The target is omega-amidase from Pleocyemata: MASKLRLALIQMSVGDNKAKNIARAVQLIREAAGGGAQLVALPECFNSPYGTNYFHQYAETIPGESTEALSTVAKKFGLYIVGGSIPERDEDKVYNTCTVWGPQGDMIAKYRKYSLHRATIPNSSHTTLTEYLHSSIYVAVVRS

The starting nanobody, numbered sequentially like the target: EVQLVESGGGLVQAGGSLRLSCVASGIDLEDSLNAWYRQPPGNERDWVATIRDDKPVYADSVKGRFTVSRDNAKNTLYLQMNSLEPEDTATYYCWDILEEIWGQGTLVTVSS

All structures and binding outcomes here are computed predictions, not measurements.

## Mutant 1: S32G, I97L, L98G

The predicted outcome of S32G, I97L and L98G is a large loss of binding, so the starting design remains the incumbent. No reliable complex emerges. In CDR3, I97 originally rests against target V26 and A69, and L98 against target K76; CDR1's S32 only grazes target T72. The glycines may cost packing and loosen both loops.

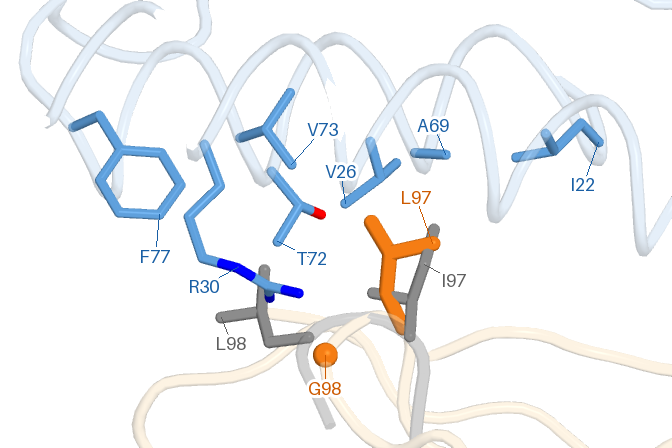
I97L and L98G, overlaid on the earlier pose near target V26, R30 and A69, with old side chains gray, new ones orange and target residues blue. In every panel, a dashed line is a polar contact in that particular model; the discussion ignores those that don't recur across predictions.

## Mutant 2: D31Y, L33I

With D31Y and L33I in CDR1, predicted binding weakens, and the mutant is dropped. Tyrosine, like aspartate, only brushes target K76. Isoleucine keeps target T72 but trades E68 for A69, perhaps because branching near the backbone changes its fit against that helix.

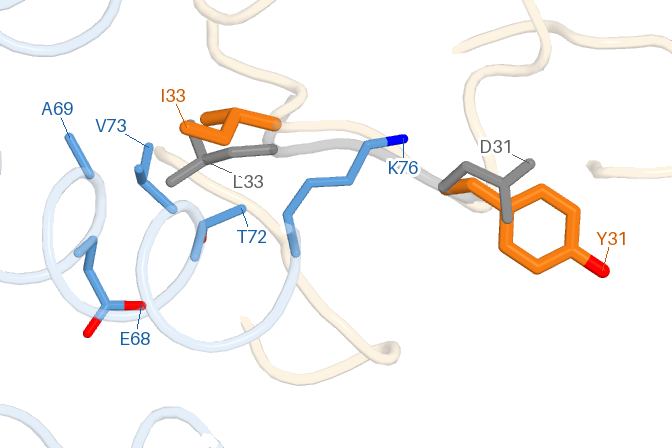
L33I and D31Y beside target E68, A69, T72 and K76.

## Mutant 3: R52N, E100R

The R52N, E100R mutant is predicted to bind less avidly than the incumbent, which stays. In CDR2, N52 hydrogen-bonds to target E68, S71 and T72 but lacks arginine's salt bridge to E68. In CDR3, R100 contacts target A23 and Q27, giving up the bridge to R30. Binder L33 and T50 also leave E68. The new contacts apparently fail to compensate.

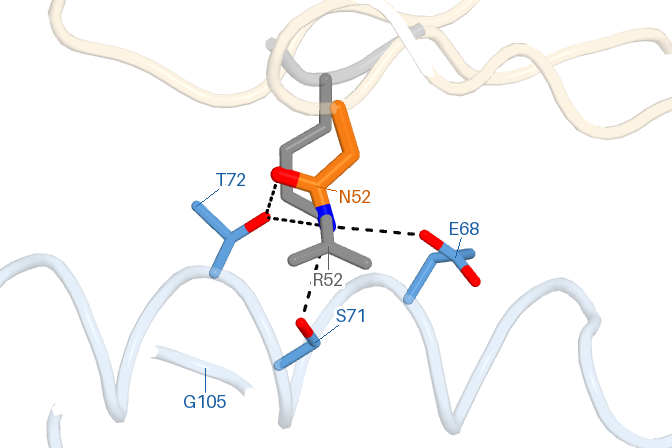
R52N with target E68, S71 and T72.

## Mutant 4: D53Q, W95I

In the model, D53Q and W95I are strongly unfavorable to binding and are discarded. The mutant has no dependable pose. Neutral glutamine cannot reproduce CDR2's salt bridge to target K75, and isoleucine shrinks the CDR3 side chain lying on target A23. Either could matter.

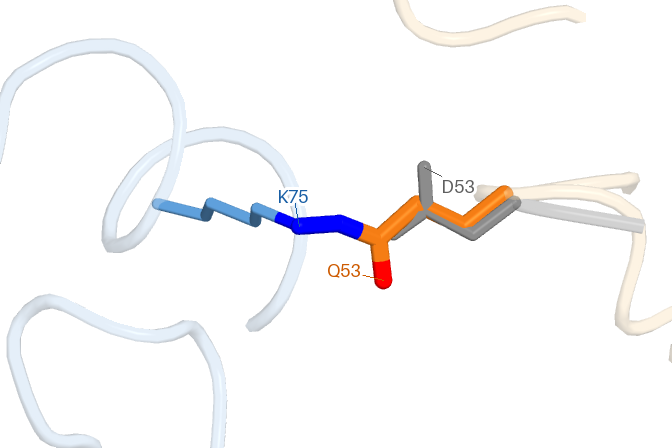
D53Q next to target K75.

## Mutant 5: L33M, L98W

With L33M and L98W, the binder is predicted to bind more strongly and becomes the incumbent. M33 adds target A69 to E68 and T72. W98 keeps the backbone hydrogen bond to target R30 and spreads over R30, T72, V73, K76 and F77. Broader packing plausibly outweighs the loss of binder E100's salt bridge to R30.

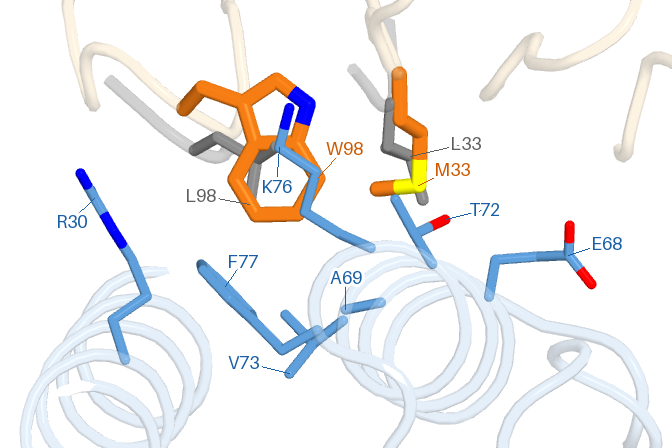
L98W and L33M among target R30, A69, T72, V73, K76 and F77.

## Mutant 6: I97L, W98Y

The computed outcome of I97L and W98Y is a loss of binding, so neither is kept. L97 gains target I22 and A23 while leaving T72. Y98 touches only target V26 and K76, giving up the backbone bond to R30 and most of tryptophan's footprint, which seems the likelier cost.

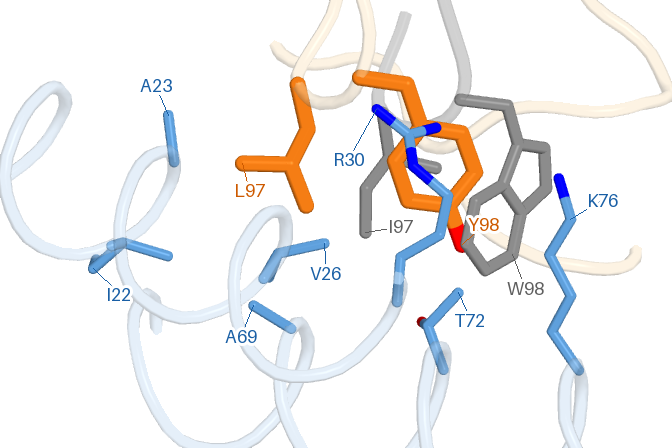
W98Y and I97L near target I22, V26, R30 and K76.

## Mutant 7: M33Q, W98L, E100D

With M33Q, W98L and E100D, modelled binding improves, and all three carry forward. Q33 leaves target A69 but adds a hydrogen bond to T72, whose hydroxyl suits an amide partner. The restored L98 covers less than tryptophan yet keeps the R30 bond. D100 draws back from target A23, which binder W95 regains. Credit cannot be divided, but the large ring at 98 appears dispensable.

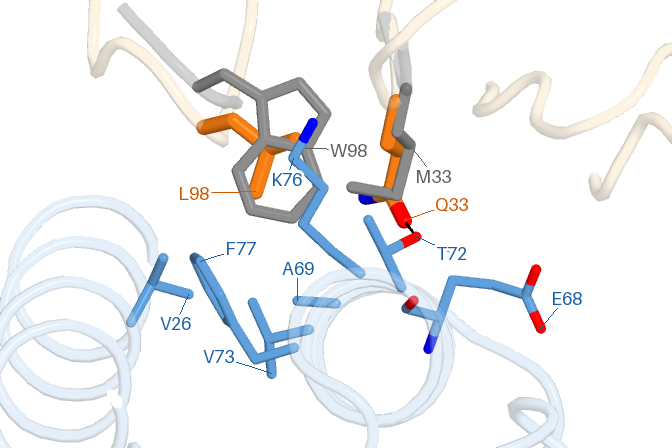
W98L and M33Q facing target E68, T72 and K76.

## Mutant 8: D31N, D53S, I97V

The D31N, D53S, I97V mutant is expected to bind far less avidly than the incumbent and is dropped. N31 has no lasting contact, S53 loses the salt bridge to target K75, and the shorter V97 reaches target A69 but not V26. Lost charge pairing and thinner hydrophobic packing may both contribute.

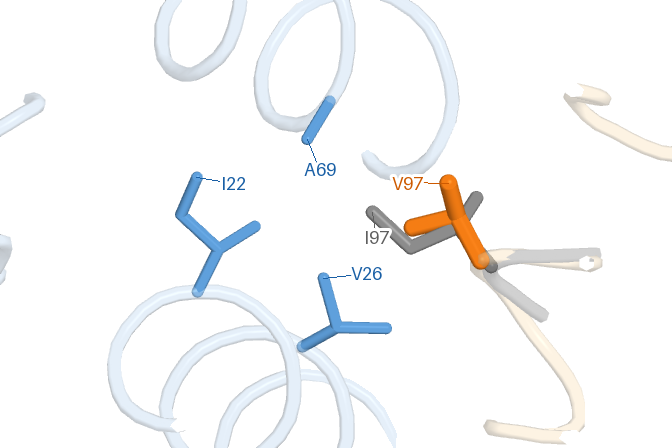
I97V near target I22, V26 and A69.

## Mutant 9: T50R, R52K, V57L

T50R, R52K and V57L seem highly unfavorable to predicted binding, and the incumbent stands. All three CDR2 residues previously touched target E68. The nanobody now docks differently, with R50 on target G34 and G35, L57 on G35, and K52 unengaged. Larger side chains at 50 and 57 may crowd the original site.

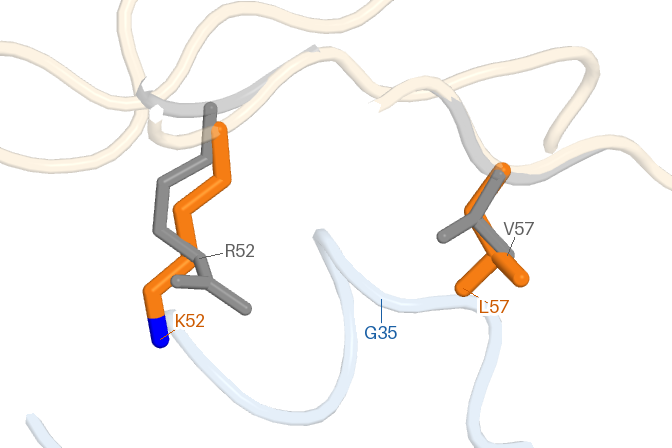
V57L and R52K near target G35, with the old binder overlaid on the new pose.

## Mutant 10: Q33K, I97T

With Q33K and I97T, the binder is modelled as binding much more weakly and is set aside. Its placement is uncertain. Lysine replaces the amide bonded to target T72, while threonine brings a hydroxyl to the nonpolar V26 and A69, probably a poor match.

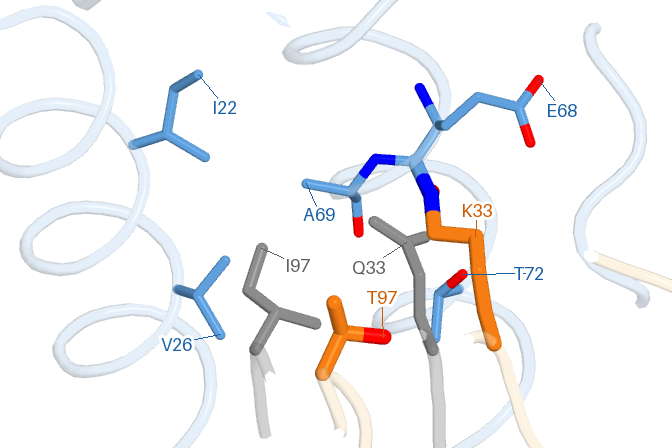
Q33K and I97T with target V26, E68, A69 and T72.

## Mutant 11: T50I, L98Y

The predicted outcome of T50I and L98Y is a steep loss of binding, leaving the incumbent unchanged. No trustworthy pose forms. T50 previously lay against target E68, and L98 against T72 and K76. Both mutants carrying Y98 fare poorly, though neither isolates it.

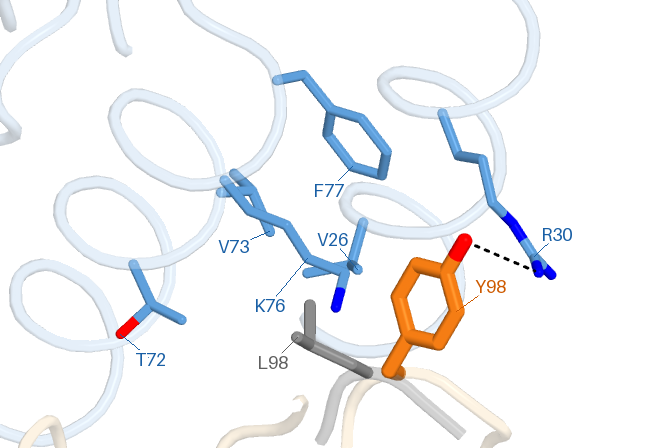
L98Y amid target R30, T72, K76 and F77.

## Mutant 12: Q33L, R52G

With Q33L and R52G, predicted binding holds steady, and the incumbent is retained. L33 lies on target A69 and T72 without the hydrogen bond, and G52 gives up the E68 salt bridge. Elsewhere, binder E99 pairs with target R30, and binder D31's backbone bonds to target K76. These may compensate, suggesting that arginine is not essential at 52.

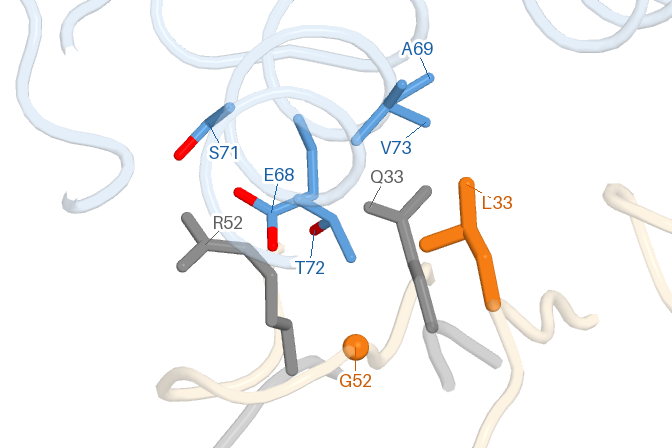
Q33L and R52G beside target E68, A69 and T72.

## Mutant 13: V57Y, W95R

The V57Y, W95R mutant is expected to bind far less avidly than the incumbent and is discarded. The model cannot place it reliably. Tyrosine may be too bulky where valine meets target P63 and E68, and arginine puts a charge where tryptophan covers target A23.

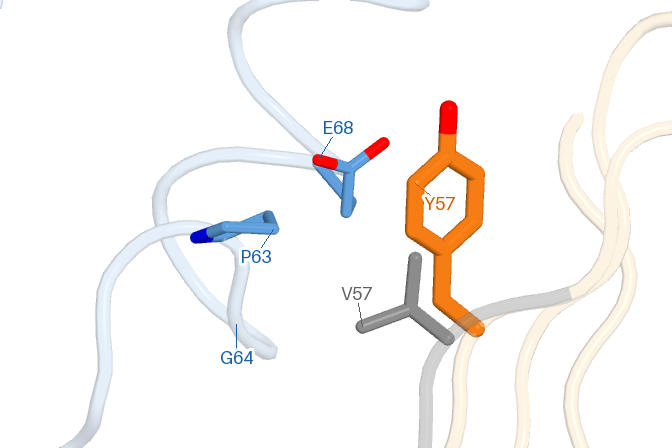
V57Y against target P63, G64 and E68.

## Mutant 14: R52Y, I97L

R52Y and I97L appear favorable to computed binding, and this mutant becomes the incumbent. Y52 rests on target T72, dropping arginine's bonds to E68 and S71, while L97 keeps target V26 and A69. Binder Q33 gains a hydrogen bond to E68's backbone, binder D31 bonds to K76, and D100 settles on target A23. The benefit may lie in this wider adjustment. I97L also appears in two mutants predicted to be weaker, so its effect remains unresolved.

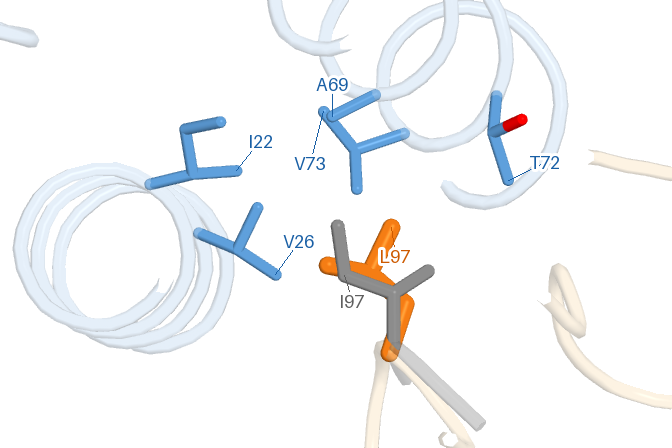
I97L among target I22, V26, A69 and V73.

## Mutant 15: V57Q, L97F

With V57Q and L97F, the binder is predicted to bind far more weakly, and neither is kept. No convincing complex results. Glutamine removes a compact nonpolar contact with target P63, and phenylalanine may overfill the space by target V26 and A69.

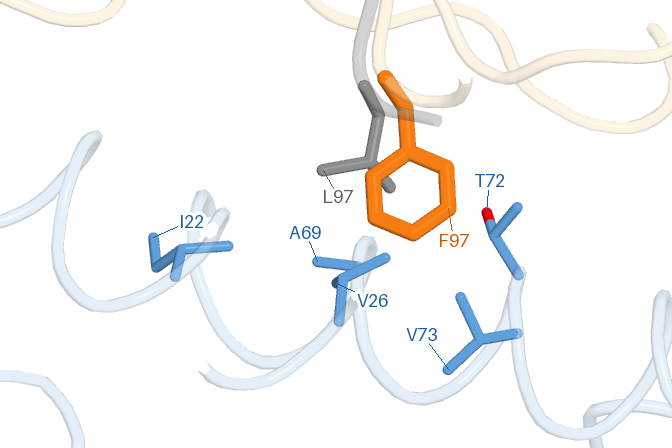
L97F, overlaid on the earlier pose near target V26, A69 and V73.

## Mutant 16: Q33E, L97P

The modelled outcome of Q33E and L97P is a large loss of binding, so the incumbent stays. The pose is unresolved. Glutamate cannot donate glutamine's hydrogen bond to the backbone of target E68 and may be repelled by its side chain. Proline could distort CDR3 at target V26 and A69.

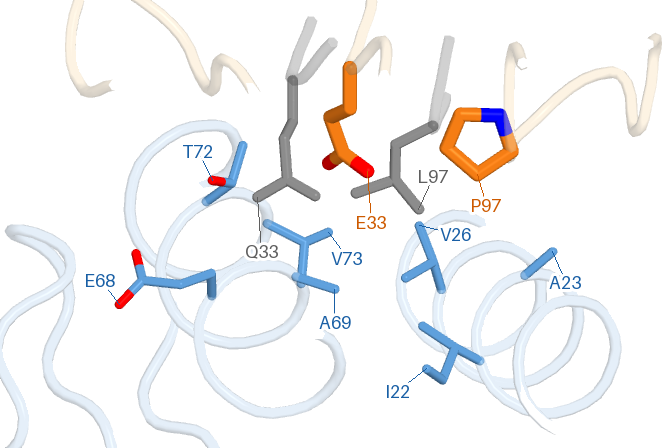
Q33E and L97P near target V26, E68, A69 and T72.

## Mutant 17: Y52H, D100F

With Y52H and D100F, predicted binding weakens sharply, and the mutant is dropped. Histidine offers target T72 a smaller ring, and phenylalanine adds bulk near target A23. With no reliable pose, the contacts cannot explain the loss.

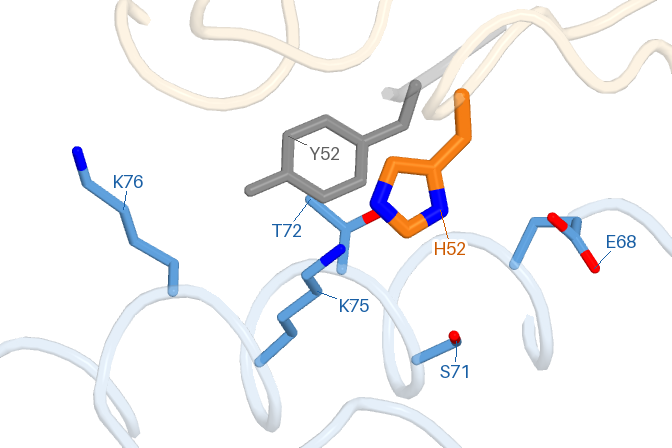
Y52H near target E68, T72 and K75.

## What the predictions favor

The best design is mutant 14, which differs from the start by L33Q, R52Y, I97L and E100D. It has a confidently modelled interface and far better predicted binding: EVQLVESGGGLVQAGGSLRLSCVASGIDLEDSQNAWYRQPPGNERDWVATIYDDKPVYADSVKGRFTVSRDNAKNTLYLQMNSLEPEDTATYYCWDLLEDIWGQGTLVTVSS

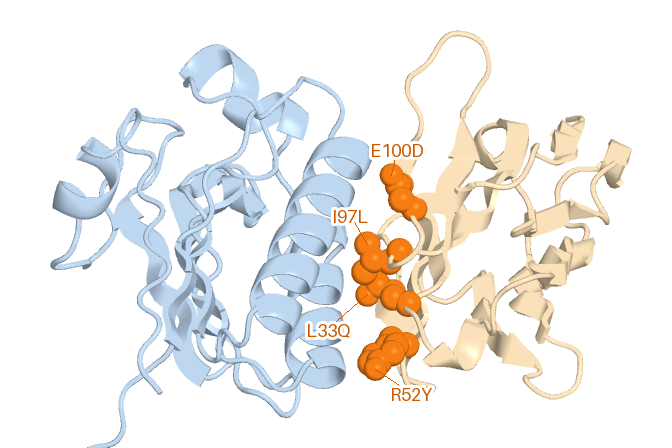
The final complex, with the target pale blue, the binder pale orange and side chains that differ from the start as orange spheres.

The predictions favor a binder that covers the target helices running through A19–R30 and E65–F77. At the nonpolar patch of V26 and A69, they favor leucine or isoleucine at binder position 97. Position 98 takes leucine or tryptophan against target K76 and F77, with its backbone bonded to R30.

Around target T72, the preferred combination is a neutral amide at binder 33, which also bonds to E68's backbone, and tyrosine at 52. A salt bridge to E68 appears optional. Acidic side chains suit the basic edges, with binder D53 meeting target K75 and binder E99 meeting R30. Compact binder V57 fits target P63 and E68, and D100 rests on target A23. Framework Y37 and W47 cover the region of target E65, and Y37 and W102 cover target A19, though none of these three was varied.

The predictions argue against smaller, polar or aromatic residues or proline at 97, glycine or tyrosine at 98, charge at 33, larger residues at 50 or 57, and replacing D53 or W95. Every mutant combines several mutations, so each of these warnings is an inference from changes made together.